User: How does this nanobody sit on its target, the toxin component of a Fic family toxin-antitoxin system from Streptomycetaceae?

Target: MILRVDRAWLLDIAHQFLPRDPDITDFGSLAAAVARHVDEVMDVPVYGGVNQRAAALMHQLVRVPALEFGNEHFAAVVAASYLSASGVIVTAEPKQAVELAGRIRNGQADVRDVAEAIRSWYR

Starting design: QLQLVESGGGLVQAGGSMRLSCAASGSIIGYVMGWHRQAPGKQRELVAAIAGGFTNYDDSVKGRFTISRDNTKNTVYLQMNSLKVEDTAVYYCARPLIDSFSFRLYWGQGTQVTVSS

The predicted pose of the binder on its target:
Amino acid sequence: MILRVDRAWLLDIAHQFLPRDPDITDFGSLAAAVARHVDEVMDVPVYGGVNQRAAALMHQLVRVPALEFGNEHFAAVVAASYLSASGVIVTAEPKQAVELAGRIRNGQADVRDVAEAIRSWYR
Amino acid sequence: QLQLVESGGGLVQAGGSMRLSCAASGSIIGYVMGWHRQAPGKQRELVAAIAGGFTNYDDSVKGRFTISRDNTKNTVYLQMNSLKVEDTAVYYCARPLIDSFSFRLYWGQGTQVTVSS
């Protein structure tokens, strides 16, 4: 199976795992991340693999910040937690995730680039 | 140290029902909680997961299995109905490890489910 997550889970992650509990400043970005990762065209998933769905979530949450602060940390935790919950062993260091988030912020990585980079986070 | 303790497994006839429980020693809020199973000679596979208010099922169990949680008891359940011999496996409860250096699953010890024909 390929895991689907929702906005309630994203809110729980932000509240539980981010230091200083940042306020939500854009609920629409959270909704967009949820919609994006499960998107389909003619009943075919746009993001057909675990790494592609993790990338869709991460890219959205970095590109359109949803939180007062800590958005890159948030996006990284979301992607890694999604992968882990999908049953893969995540071996990435937090530094790898922060570097990838920086590339997304700087416009240097699209969703495809992020999905490819995320493949190195597990095995 | 987080502990996950599964219970409720055993022997059941095909067509029967069984409810598994997974008691966590810490909070399950903010985690994707999952039930995995491992049949003899097979890889461990995710069969059901609960992520916030949303539930996910493998196609082989959809319509027969129901995952639920009680956040106040830090407990996750798997209701298994219309059991088949193919459902025979060790069932493991899992919680993601969200720690600064490791992103993997905490596992329980597992509970054996045996479905006889």

Model: Numbering is sequential along each chain. CDR1 lies against the target's helix around Trp9 and Phe17, CDR2 follows its N-terminal loop, and CDR3 reaches from its Ala80 to Pro94. All structures and binding effects here are computed estimates that only experiments could confirm.

User: Would Y31V be a step backward for this binder?

Model: Yes, predicted binding worsens. Tyr31 rests against the target's Phe17, and with valine the candidate has no reliable placement. Valine may be too short to replace the ring.

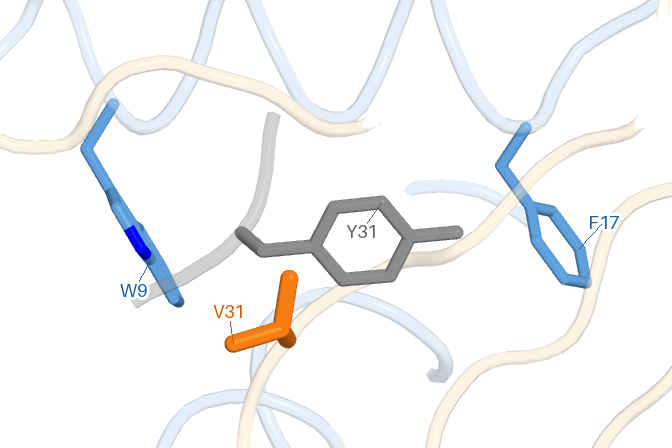
Y31V, with the old side chain gray, the new one orange, and target Trp9 and Phe17 blue. Dashes in these pictures mark polar contacts in a single prediction; a bond that most other predictions lack is treated as absent in the text.

User: Say whether F101W raises binding.

Model: It does in the prediction, making this candidate the incumbent. In CDR3, Phe101 touches the target's Pro94. Tryptophan adds target Ala76, Val77, Glu93 and Ala97, plus a hydrogen bond to the Ala92 backbone. Its broader ring and NH group probably suit this largely nonpolar patch, though contacts elsewhere also rearrange.

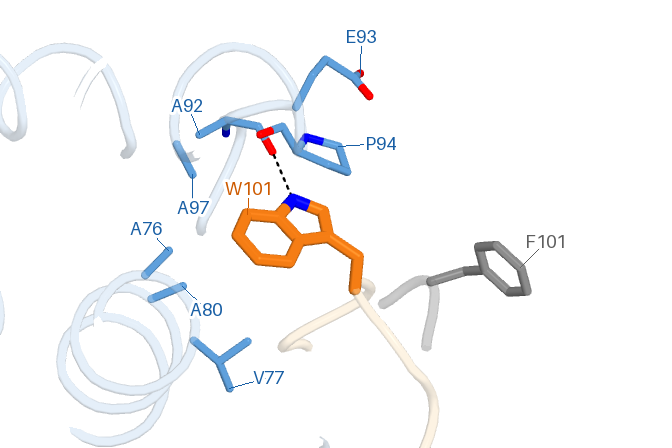
F101W near target Ala92 and Pro94, with the old binder laid onto the new pose.

User: True or false: N56S makes the nanobody a weaker binder.

Model: True, it is predicted to become much weaker. Asn56 in CDR2 lies against target Met1, Leu3 and Arg4, hydrogen bonding to the last. Serine yields no dependable pose, perhaps because it cannot reach those partners.

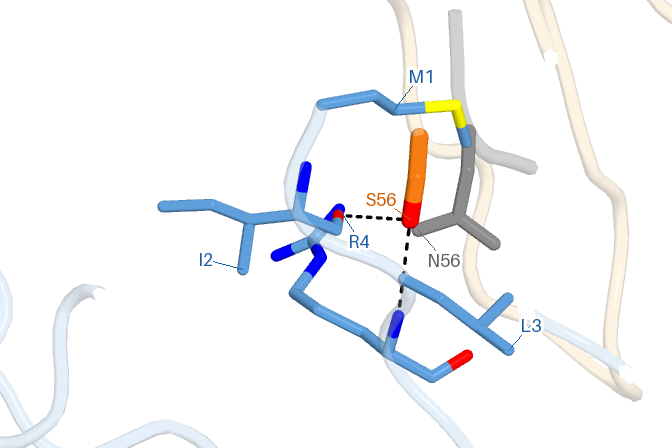
N56S beside target Met1 through Arg4.

User: Tell me what Y31W does to affinity.

Model: It lowers predicted affinity sharply. In the incumbent, Tyr31 hydrogen bonds to target Gln16, while the tryptophan candidate cannot be placed with confidence. An aromatic ring alone is apparently not enough.

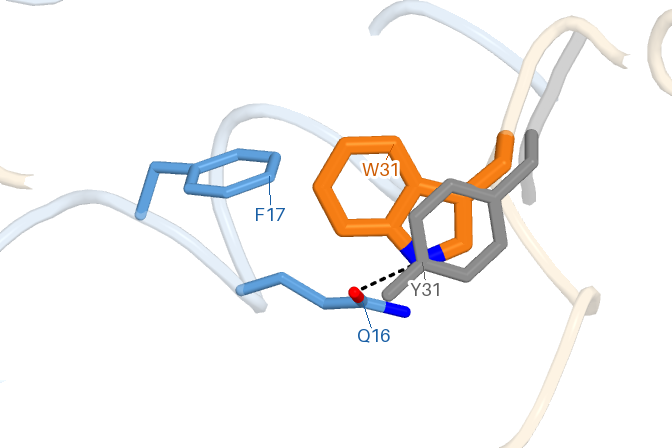
Y31W beside target Gln16 and Phe17.

User: What consequence does G30L have for binding?

Model: Modelled binding becomes far weaker. Gly30 in CDR1 only grazes target Trp9 and Asp12, and leucine leaves the pose uncertain. The loop may need glycine's small size or backbone freedom.

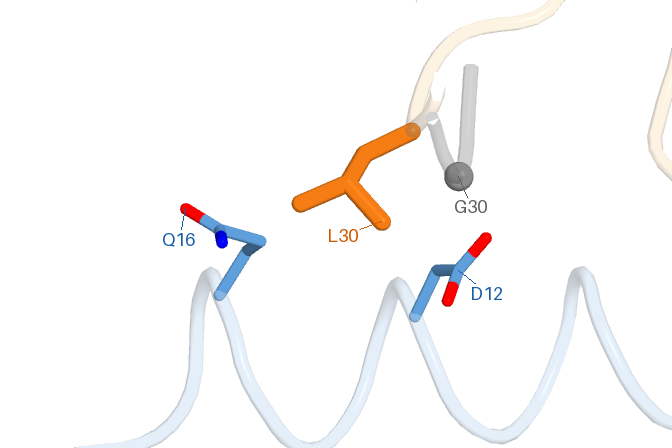
G30L near target Asp12 and Gln16.

User: Would F54L be a step backward?

Model: No, it is a predicted step forward, and it joins F101W in the incumbent. Both side chains lie along target Arg4, Val5 and Asp6, so local contacts don't explain the gain. Elsewhere, binder Ile29 settles against target Gln16, while binder Tyr31 loses its hydrogen bond there.

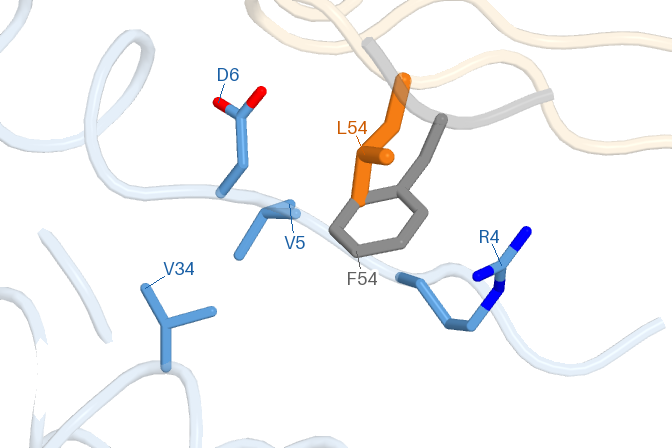
F54L against target Arg4, Val5 and Asp6.

User: Say whether G53H raises binding.

Model: It doesn't; it lowers computed binding. Gly53 in CDR2 hydrogen bonds to target Asp6 through its backbone. Histidine also bonds to Asp6, but the pose moves, trading contacts at target Met1, Leu3 and Gln16 for others at Ala85 and Gly87, apparently a poor exchange.

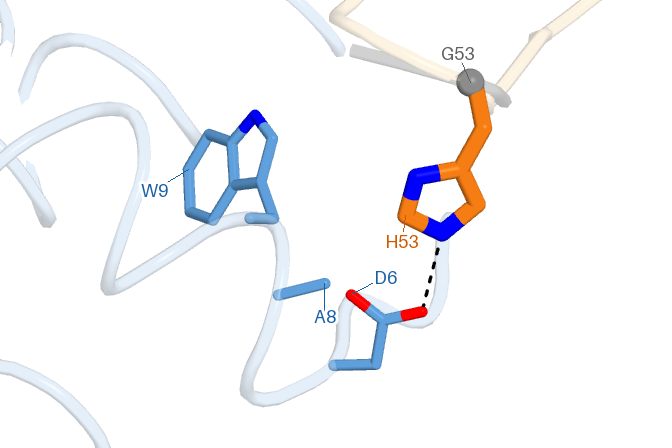
G53H near target Asp6, Ala8 and Trp9, with the old binder laid onto the new pose.

User: True or false: I29L with F103D weakens binding.

Model: True, predicted binding falls steeply. Binder position 29 switches from target Gln16 to Asp12. In CDR3, Phe103 covers target Val77, Ala80, Ser81 and Val90, whereas aspartate meets only Ile89. Losing that nonpolar cover is a plausible cause, but this candidate doesn't separate the changes.

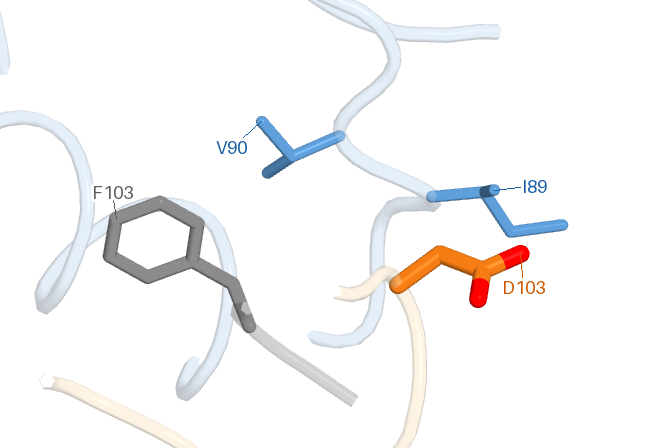
F103D near target Ile89 and Val90, with the old binder laid onto the new pose.

User: Tell me what W101R does to affinity.

Model: It greatly lowers expected affinity. Trp101 fits among the target's alanines, Val77 and Pro94, and arginine gives no trustworthy pose. A flexible, charged chain probably substitutes badly for a broad ring.

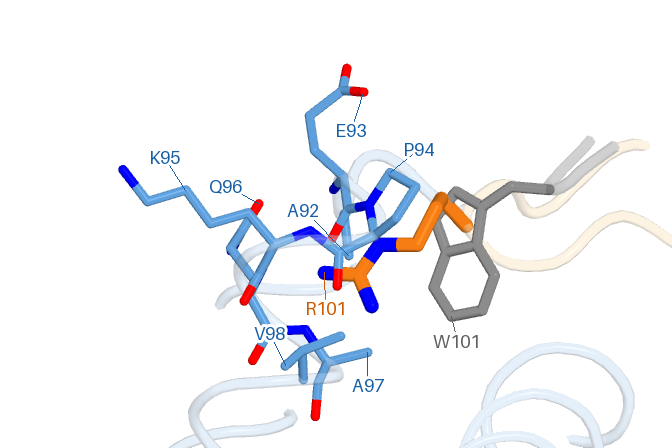
W101R near target Ala92 through Val98, with the candidate laid onto the earlier pose.

User: What consequence does N56L have for binding?

Model: Computed binding becomes much weaker, and no convincing pose emerges. Leucine is close to asparagine in size, but its side chain cannot hydrogen bond to the target's Arg4 backbone. Taken with serine, this suggests that both reach and polarity matter.

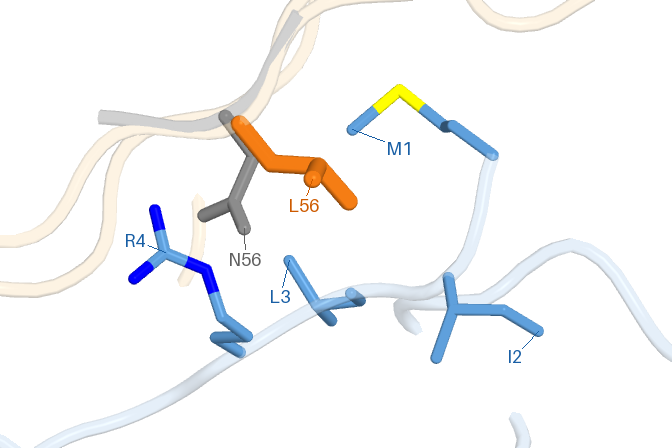
N56L near target Met1 through Arg4, with the candidate laid onto the earlier pose.

User: Would Y31Q with T55V be a step backward?

Model: Yes, modelled binding worsens. Tyr31 leans on target Phe17, while glutamine finds no lasting partner. In CDR2, Thr55 makes a backbone hydrogen bond to target Arg4, which valine merely brushes. Either loss could be responsible.

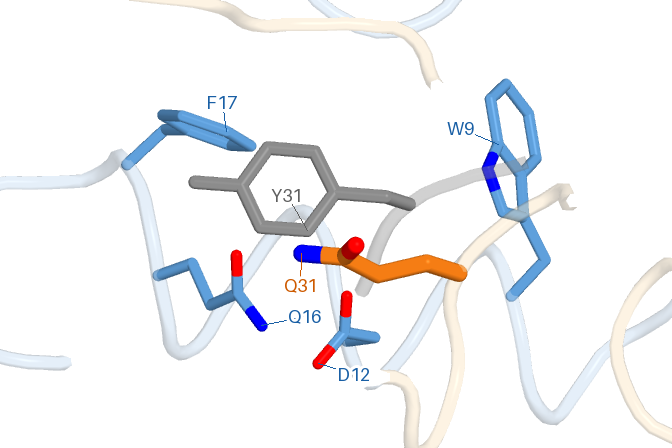
Y31Q near target Trp9, Asp12, Gln16 and Phe17.

User: Say whether F103W raises binding.

Model: It doesn't; predicted binding drops. Tryptophan keeps most of phenylalanine's partners but loses target Ser81, and binder Trp101 loses its hold on target Ala92 and Glu93. The larger ring may disturb its neighbour.

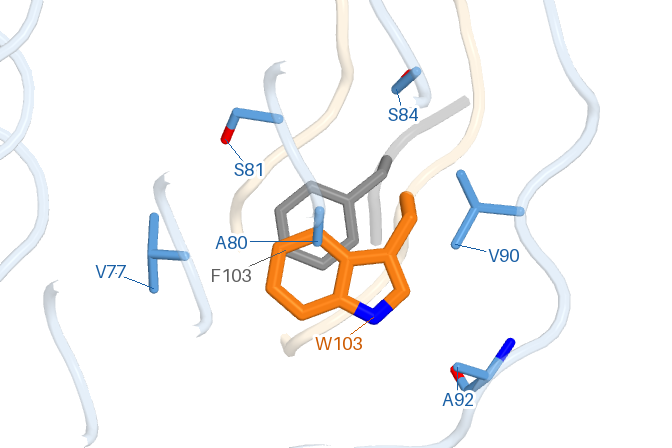
F103W against target Val77, Ala80, Ser81 and Val90.

User: True or false: L54N makes the nanobody a weaker binder.

Model: True, it is expected to be weaker. Asparagine gains hydrogen bonds with target Arg4 and Asp6 but gives up leucine's contact with Val5. Nonpolar packing seems to be worth more here.

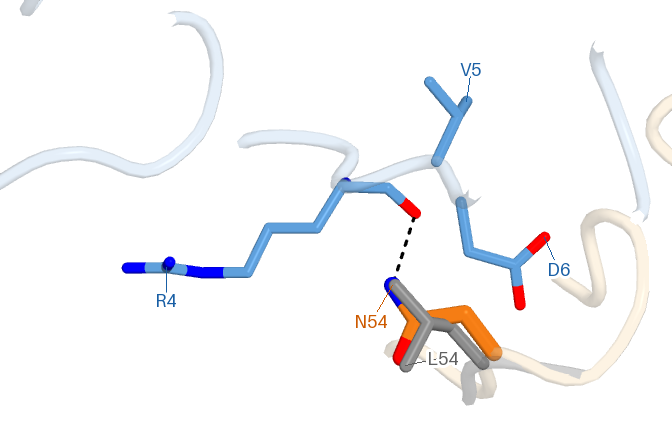
L54N beside target Arg4, Val5 and Asp6.

User: Tell me what F103D alone does to affinity.

Model: It lowers computed affinity severely, even without I29L. Phenylalanine's packing against the target helix disappears, and aspartate only skims target Ile89 and Val90. A short, charged group is probably ill suited to this nonpolar surface.

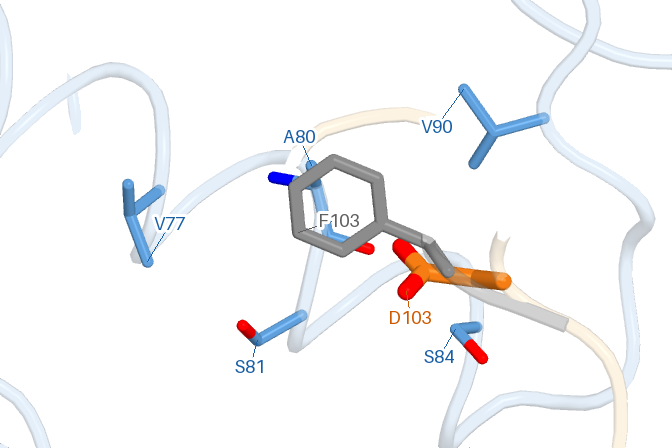
F103D near target Val77, Ala80 and Val90.

User: What consequence do L54F and W101R have together?

Model: Predicted binding becomes far weaker. The pose moves, with Phe54 retaining only target Arg4 and Arg101 hardly reaching target Pro94. This agrees with the separate comparisons, which favor leucine and tryptophan.

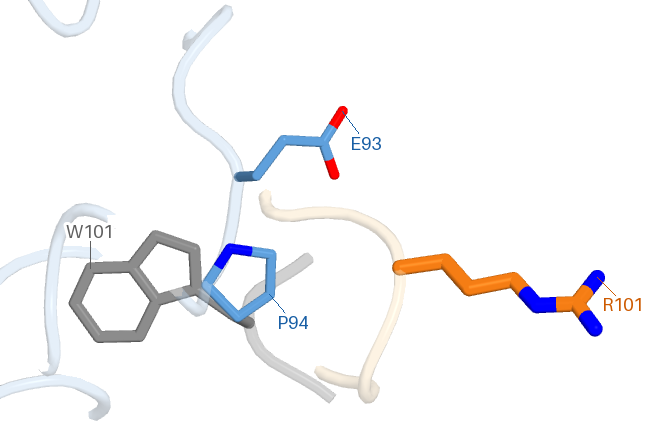
W101R near target Glu93 and Pro94, with the old binder laid onto the new pose.

User: Would G53H with P96L be a step backward?

Model: No, it is a large predicted step forward, and both changes enter the incumbent. Where glycine offers a backbone bond to target Asp6, His53 bonds to Asp6 and nestles against it, Ala8 and Trp9. In CDR3, Leu96 exchanges proline's contact with target Ala85 for Ser81 and Ser84. The binder repositions, and its Val32 leaves target Leu3 and Trp9 for those same serines.

Since G53H alone does worse, Leu96 may support a pose that suits histidine. Without a candidate carrying only P96L, histidine's share remains unknown.

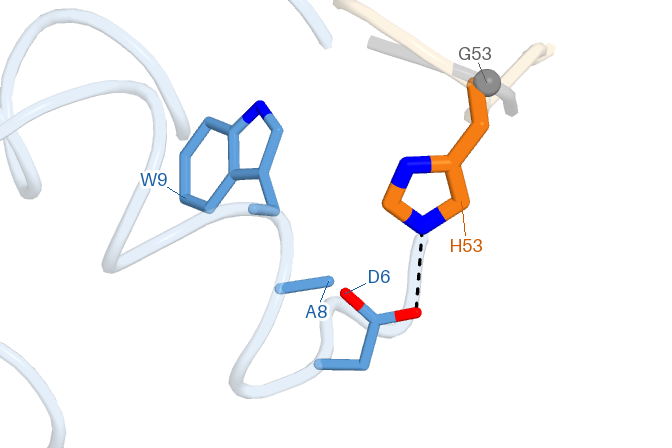
G53H against target Asp6, Ala8 and Trp9, with the old binder laid onto the new pose.

User: Say whether S102R raises binding.

Model: It doesn't; modelled binding is about flat, so the incumbent keeps Ser102. Arginine retains the contact with target Pro94 and adds a salt bridge to Glu93. The cost of shedding water and ordering a long side chain may cancel that attraction.

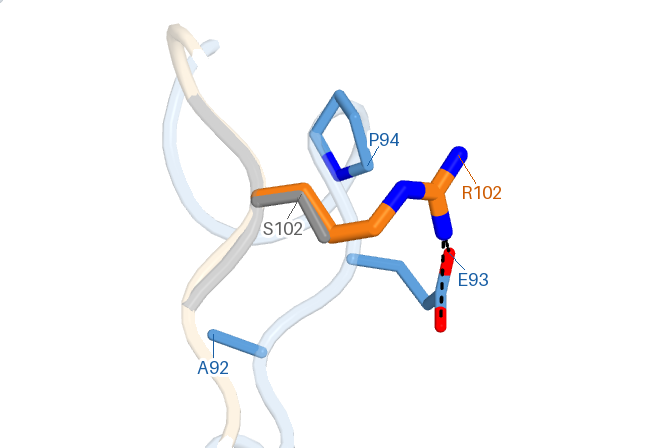
S102R beside target Ala92, Glu93 and Pro94.

User: True or false: W101V weakens binding.

Model: True, according to the prediction. Trp101 now spans target Glu72, His73, Ala76, Pro94, Ala97, Val98 and Ala101. Valine keeps only His73, Pro94 and Ala97, suggesting that this site needs size as well as nonpolar character.

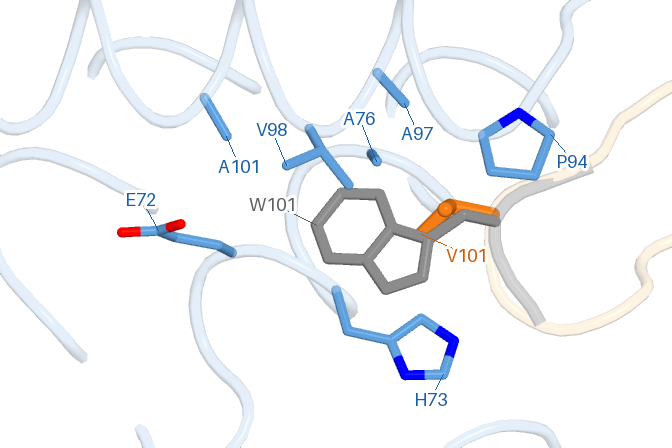
W101V among target His73, Ala76, Pro94 and Ala97.

User: Which candidate is best overall?

Model: The incumbent carrying G53H, F54L, P96L and F101W, which has a confidently modelled interface and is predicted to bind far better than the start.

Its sequence: QLQLVESGGGLVQAGGSMRLSCAASGSIIGYVMGWHRQAPGKQRELVAAIAGHLTNYDDSVKGRFTISRDNTKNTVYLQMNSLKVEDTAVYYCARLLIDSWSFRLYWGQGTQVTVSS

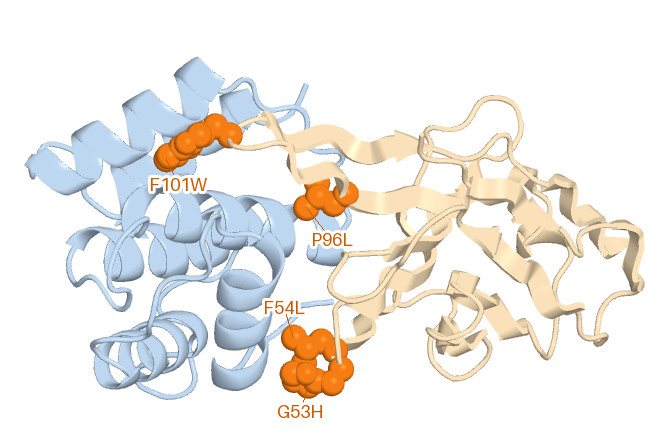
The whole final complex, with the target pale blue, the binder pale orange and side chains that differ from the start as orange spheres.

User: What does this target want from a binder?

Model: The predictions favor two aromatic anchors in CDR3: Trp101 between the target's Ala76 and Pro94, and Phe103 against its Val77, Ala80 and Trp121. They also favor Leu96 on the target's Ser81 and Ser84, accompanied by His53 at its Asp6 and Trp9.

Elsewhere in CDR2, they favor nonpolar Leu54 on target Val5 and polar Asn56, which in the final pose bonds to the target's Ala85 backbone. In CDR1, they favor a small Gly30 and Tyr31 against target Phe17, though the comparisons at these four positions come from earlier poses.

They argue against arginine or valine at binder position 101, aspartate or tryptophan at 103, and His53 without Leu96. Extra polar contacts at 54 or 102 bring no predicted gain, so well-fitted packing appears to come first.